An arginine just after the first residue of the target, the multifunctional methyltransferase subunit TRM112-like protein from Bacillariophyta, lay in a binding site built mostly from helices and loops. Variants of a 94-residue minibinder were ranked against this site, each compared with the parent sequence, meaning the best design up to that point. All structures and binding changes were computed, and none was measured in the laboratory.

Target sequence: MRILTHNYLQSNVKGTEKGYPLLIEPNRVVVEESPVNLSMLQTLLPKLDYSAIVQAARQLATYEDANEAFTVPDLPDLLPETLDDLFLTALYKFLFDLHVIEGHLVCPDTGRKFPIKEGVPNMILHEDEL

Starting binder: SRRRRELDRILDAIENGDESAFDELESLKRRLGRRGFEEMGILYDALRKLFEEVQAAKRSGSEEAPKEAEAFSVFMEDIKKHFRKSLEEAEKEQ

Predicted structure:
Amino acid sequence: MRILTHNYLQSNVKGTEKGYPLLIEPNRVVVEESPVNLSMLQTLLPKLDYSAIVQAARQLATYEDANEAFTVPDLPDLLPETLDDLFLTALYKFLFDLHVIEGHLVCPDTGRKFPIKEGVPNMILHEDEL
Amino acid sequence: SRRRRELDRILDAIENGDESAFDELESLKRRLGRRGFEEMGILYDALRKLFEEVQAAKRSGSEEAPKEAEAFSVFMEDIKKHFRKSLEEAEKEQ
């Protein structure tokens, strides 16, 4: 699961108020480097939930293996008014290059865990959760 | 498999701006059964929204349209993984 994709994921478990953002419990994280594209990121960024990106970064920063394999950026709580290339490059690499391949996504309202296997979260709901 | 090739063709058509491919995706989702349909539904709304934003930018002649299409293609890489996994799981439940 690319961190970019996490920004779009939401829980629909019965009893869920928002189900967003999902909590990330990483077990294995890899880096798949791509050419930095700041122009594309600047176009995309207003369409993302920035506070969810900050939360994801802080959750991943507590994961020691992720810190050894990739620098998790120390993001400000609010999106800066001036977006310099250093900030945008760090944000690009976090969103596009970092992949959670094993772990769980957790509904913040109900605590329901969705397993991530081979980089794909299993979001299938059980019959009693519909 | 035949279902896998159909899915890949539909998703490639969506990525390339073919709106009619969403009708084909809906037809495939119905044939996969209830649970496959619901998992795809979570990402389907995001996919539909992003597709429409790219098409709107193209129709308006926005200079941002090529960059929005690039971002959409990155999202489509993950969408393809998710839908392929949903197909596998739906086939196991039968």

## Variant 1: D78L

Binder D78, in helix 4, formed a salt bridge with target R2 and hydrogen bonds to T5 and the R2 backbone. Introduced into the binder, D78L severely compromised predicted affinity. No reliable bound arrangement emerged, plausibly because leucine can make none of these polar interactions.

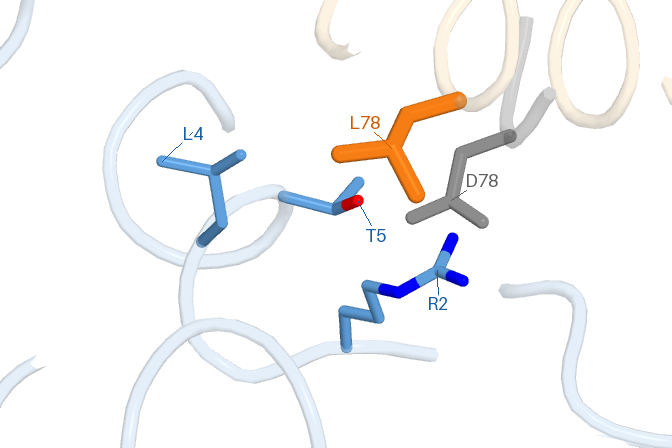
D78L beside target R2, L4 and T5, with the old side chain gray, the new one orange and target residues blue. Only one of the repeated predictions is pictured each time, with dashes for its possible hydrogen bonds; only those that persist from model to model count as bonds in the text.

## Variant 2: E38W and E64N

Binder loop residue E38 grazed target L130, while E64 in helix 4 hydrogen-bonded to target T43. When the binder carried both swaps, modelled affinity held steady. W38 lay against target N12 and L125, and N64 kept no lasting contact, so a gain may have offset a loss.

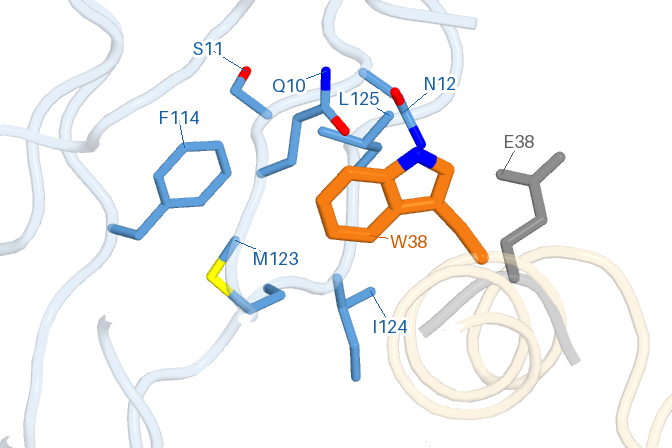
E38W near target N12, M123, I124 and L125.

## Variant 3: E89F

Binder E89, late in helix 4, rested on target I124. Introducing E89F brought an improvement in predicted binding, and the swap entered the parent sequence. F89 met target N122, and binder K85 gained a salt bridge to target E118, so the benefit may have been partly indirect.

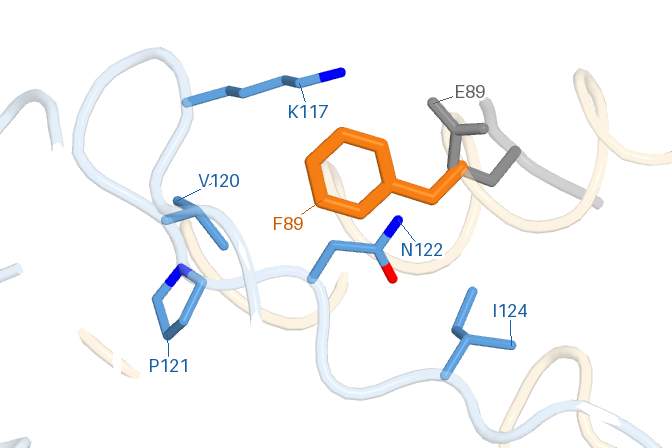
E89F near target V120, P121, N122 and I124.

## Variant 4: E53I

Binder E53, in helix 3, lay against target K47 and formed a salt bridge with it. E53I gave a lower computed affinity. Isoleucine still touched K47 but could not pair with its charge, which probably mattered in this parent sequence.

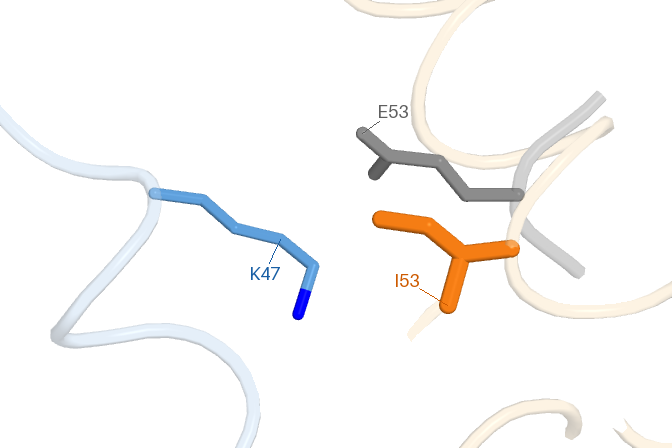
E53I beside target K47.

## Variant 5: D78E

Binder D78 paired with the charge of target R2 and hydrogen-bonded to T5. With D78E in place, expected affinity stayed about level. Glutamate kept both interactions, suggesting that a longer side chain was acceptable provided the carboxylate remained.

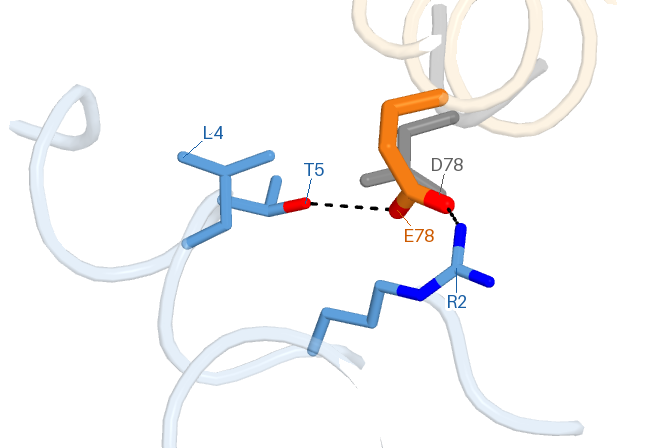
D78E beside target R2, L4 and T5.

## Variant 6: A46L and E53W

In binder helix 3, A46 contacted target Y8 and E53 paired with target K47. Introducing both swaps produced a decline in predicted binding. L46 stayed on Y8 and W53 spread over target T43, L44 and K47, but the salt bridge disappeared, as did contacts from binder E39, L43 and E64. The added bulk may have shifted the interface, although neither swap was isolated.

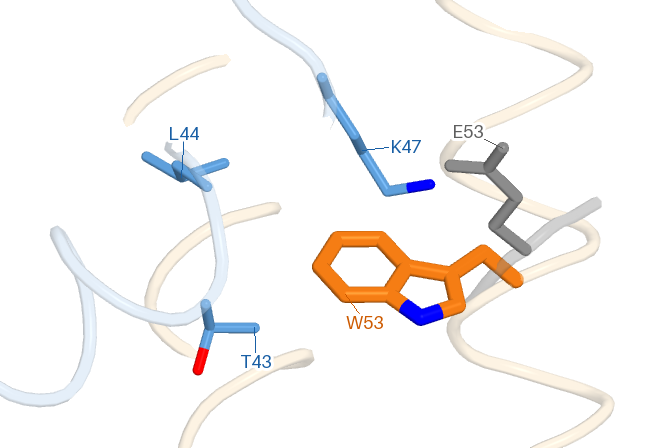
E53W beside target T43, L44 and K47.

## Variant 7: E64D

Binder E64 hydrogen-bonded to target T43. Placed in the binder, E64D compromised modelled affinity. The shorter aspartate scarcely reached T43, and binder K67 lost its contact there too. The missing hydrogen bond was an incomplete explanation, since variant 2 had lost it without a net penalty.

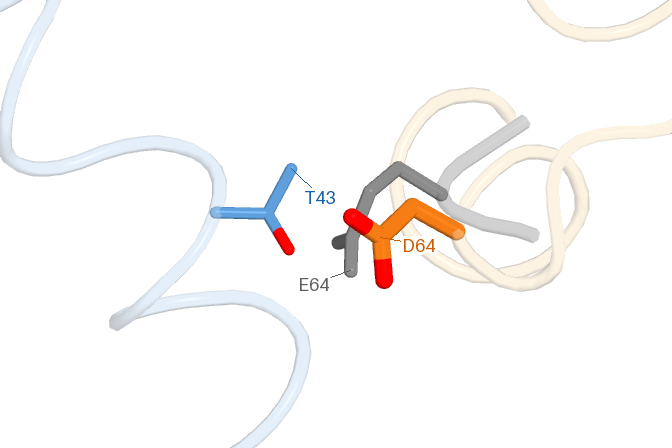
E64D beside target T43.

## Variant 8: E68L and H82A

In binder helix 4, E68 touched target T43 and formed a salt bridge with K47, while H82 skimmed target V120 and P121. When the binder carried both swaps, predicted affinity rose, and both joined the parent sequence.

L68 nestled against target T43, L44 and K47, whereas A82 only brushed V120. The salt bridges from binder E53 to target K47 and from binder D78 to target R2 also lapsed. Nonpolar packing by leucine may have outweighed these losses, but neither swap could be credited alone.

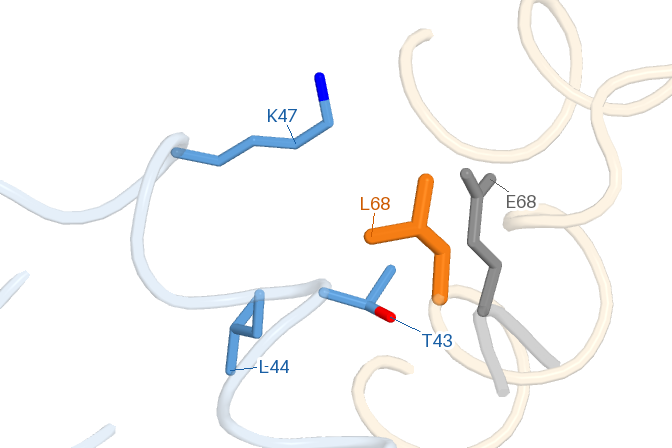
E68L beside target T43, L44 and K47.

## Variant 9: F89E

Binder F89 now had no persistent target contact. Restoring glutamate brought no real shift in computed binding. E89 was equally detached, suggesting that the earlier advantage of phenylalanine depended on the surrounding sequence. The parent sequence retained F89.

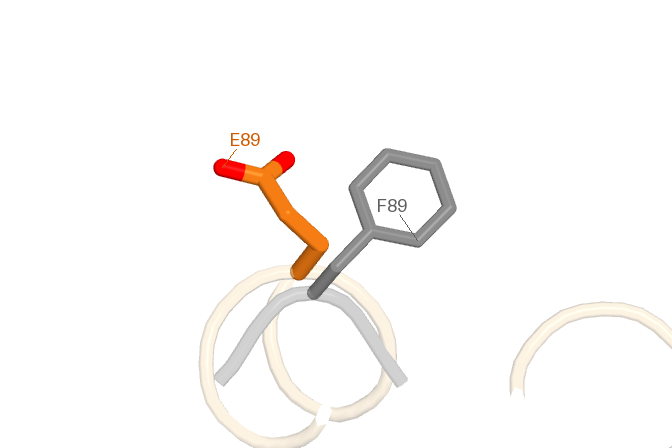
F89E, with no target residue near enough to be drawn.

## Variant 10: E38W

Binder E38 lay just within reach of target L130. Introduced alone, E38W left predicted affinity essentially conserved. Tryptophan only grazed target L125 and E127, probably burying too little surface to matter.

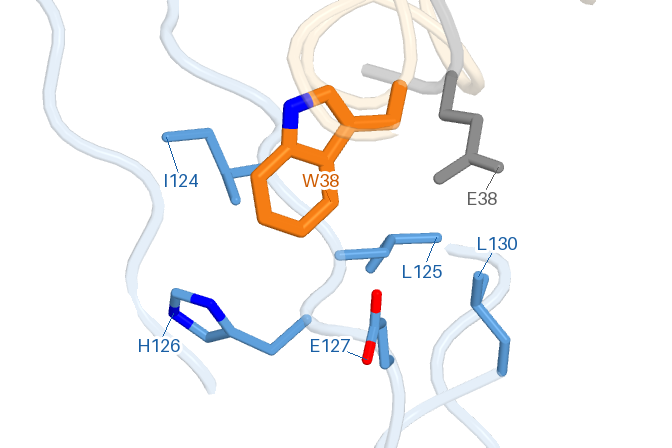
E38W near target L125, E127 and L130.

## Variant 11: E39L and D78H

Binder loop residue E39 rested on target I124, and binder D78 hydrogen-bonded to target T5 and the R2 backbone. With both swaps present, modelled affinity fell sharply. L39 contacted target M123, and H78 leaned on R2 without either hydrogen bond. Given the D78L result, carboxylate loss was the likelier cause, though E39L may have contributed.

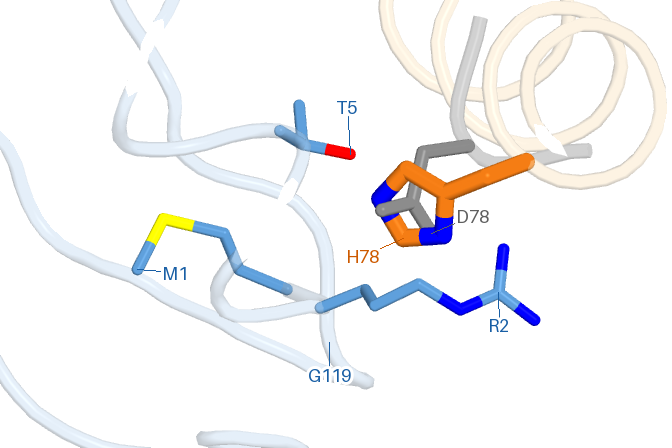
D78H near target M1, R2, T5 and G119.

## Variant 12: A82L

Binder A82 made only marginal contact with target V120. Introducing A82L led to weaker predicted binding. Leucine reached target P121, but binder I42, F75 and K85 lost contacts with target M123, T5 and E118, respectively. Despite gains elsewhere, the larger side chain may have disturbed how the helices sat.

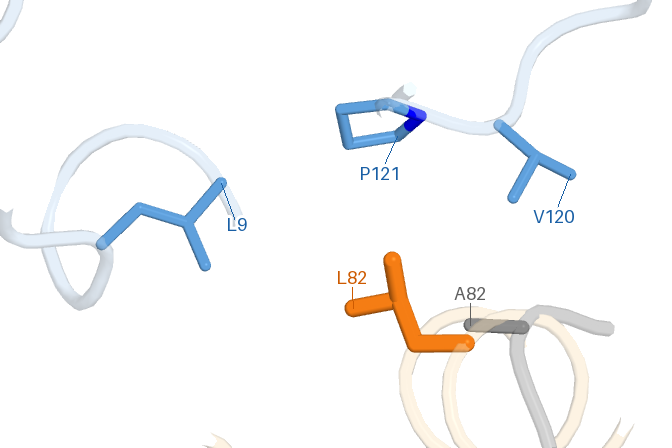
A82L near target L9, V120 and P121.

## Variant 13: E53I

Binder E53, no longer in a salt bridge, hardly touched target K47. In this background, E53I gave an improved computed affinity and was carried forward. I53 settled against target Y8 and K47, and binder E39 gained a backbone hydrogen bond with target L125. Unlike in variant 4, there was no charge pair to sacrifice, and isoleucine probably extended the nonpolar patch around binder L68.

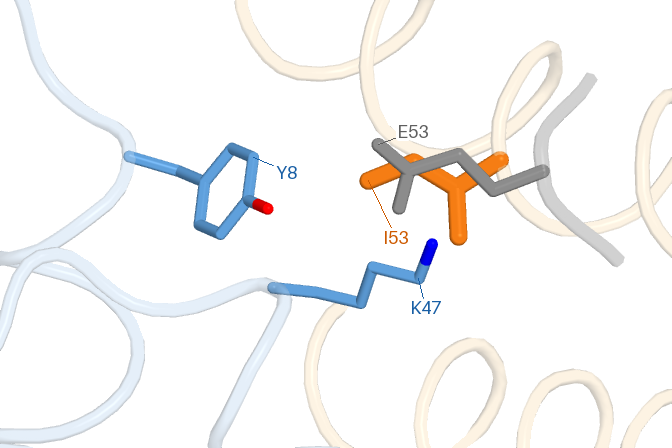
E53I beside target Y8 and K47.

## Variant 14: E77S and D78R

Binder E77 formed a salt bridge with target R2, while binder D78 touched target M1 and hydrogen-bonded to T5 and the R2 backbone. When the binder carried both swaps, predicted affinity dropped steeply. The complex could not be modelled with confidence. Removing two acids and placing a positive charge near R2 probably turned attraction into repulsion.

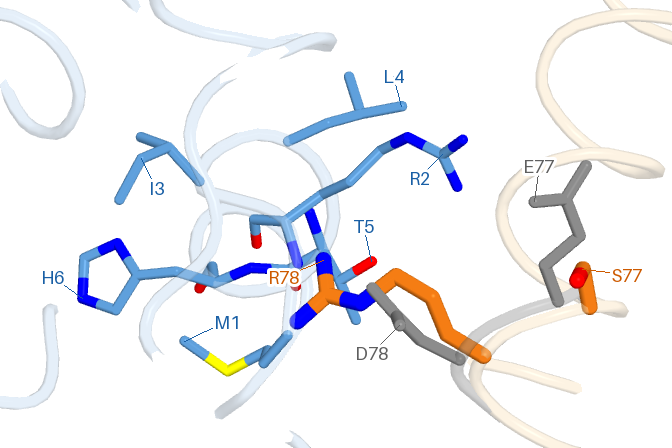
D78R and E77S, overlaid on the pose of the parent sequence, near target M1, R2 and T5.

## Variant 15: A71G

Binder A71, in helix 4, sat against target M40 and L44. Introducing A71G caused no appreciable change in expected binding. Glycine barely reached either residue, implying that the alanine methyl group contributed little.

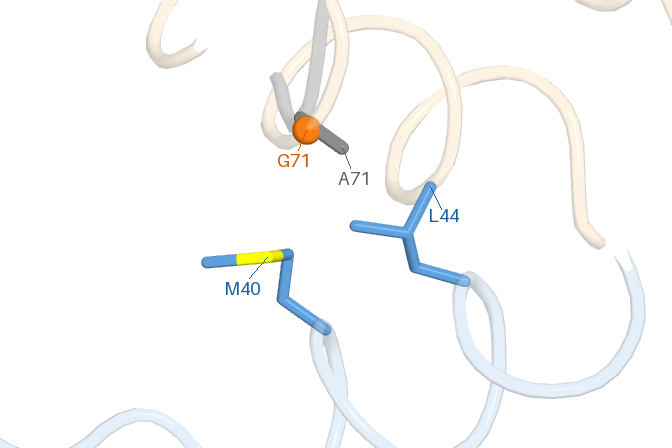
A71G beside target M40 and L44.

## Variant 16: S86D

Binder S86, in helix 4, lightly touched target I124. S86D gave a predicted affinity close to that of the parent sequence. Aspartate rested on I124 and hydrogen-bonded to the target M123 backbone, gains perhaps cancelled by the cost of stripping water from its charge.

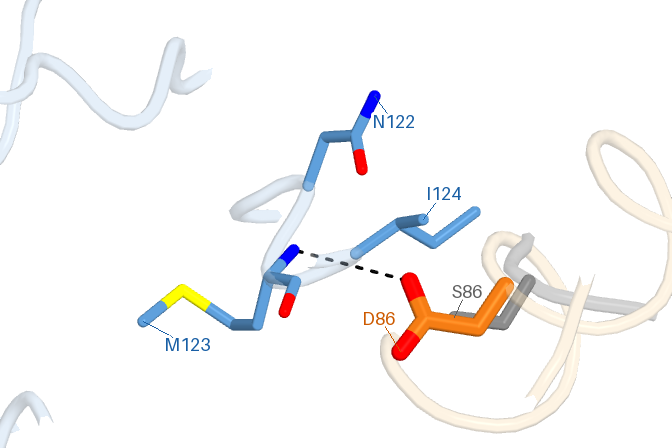
S86D beside target N122, M123 and I124.

## Variant 17: E38A

Binder E38 still only skimmed target L130. With E38A in the binder, modelled affinity held steady. Alanine made no stable contact, which, together with the tryptophan variants, suggested a peripheral position.

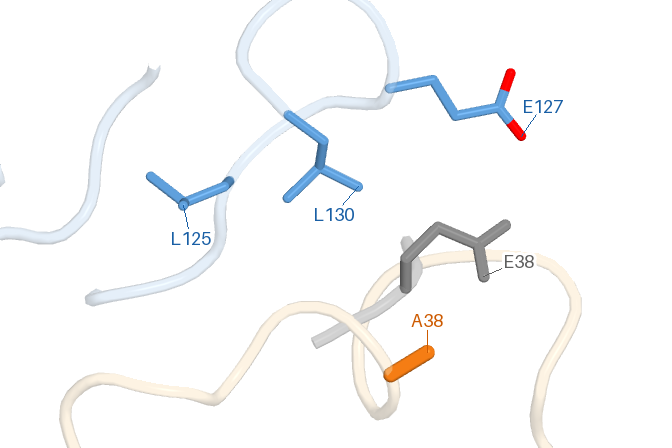
E38A near target L125, E127 and L130.

## Variant 18: D45N

Binder D45, in helix 3, hydrogen-bonded to target N12. Introducing D45N left predicted binding much the same. Asparagine only brushed N12, and the backbone bond from binder E39 to target L125 was lost, so neither hydrogen bond appeared essential.

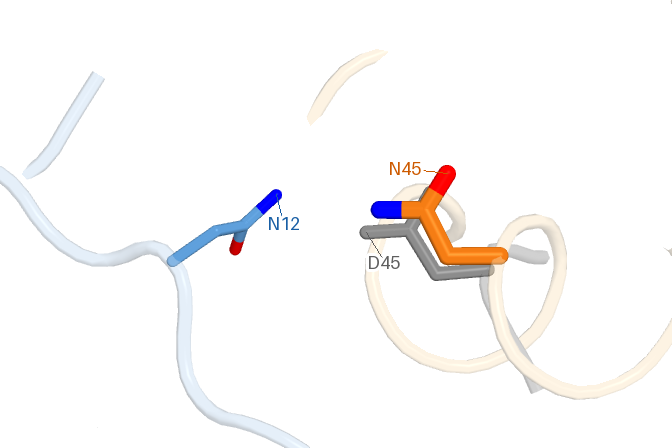
D45N beside target N12.

## Final design

Variant 13 ranked best overall. It carried E53I, E68L, H82A and E89F, had a confidently modelled interface and was predicted to bind far better than the starting binder.

Final sequence: SRRRRELDRILDAIENGDESAFDELESLKRRLGRRGFEEMGILYDALRKLFEIVQAAKRSGSEEAPKLAEAFSVFMEDIKKAFRKSLEFAEKEQ

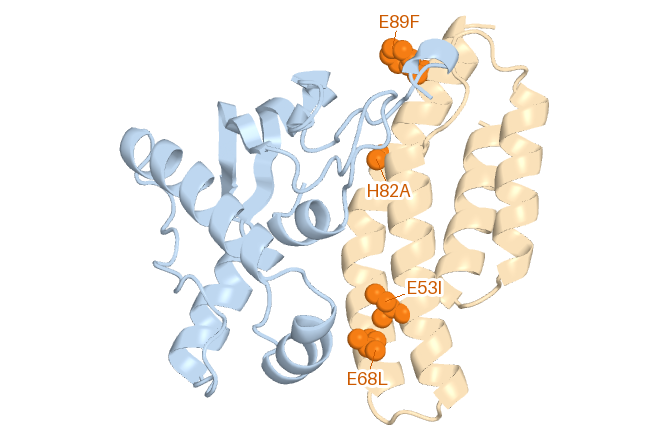
The final complex, with the target pale blue, the binder pale orange and side chains that differ from the start as orange spheres.

## What the predictions favored

The clearest preference was for a carboxylate at binder position 78, facing target R2 and T5. Aspartate and glutamate both served, whereas every variant with leucine, histidine or arginine there fared far worse.

Around target Y8, T43 and K47, the predictions favored aliphatic side chains at binder positions 68 and 53, although I53 helped only after E68L and H82A were present. Binder I42, V74 and F75 supplied further nonpolar packing but were never varied. Glutamate was preferred to aspartate at position 64, and alanine to leucine at 82. Phenylalanine at 89 helped in only one background, and positions 38, 45, 71 and 86 tolerated the swaps tried.

The predictions thus argued against removing the acid at 78, enlarging 46 and 53 together, crowding position 82, or giving up a salt bridge to target K47 without gaining packing in return.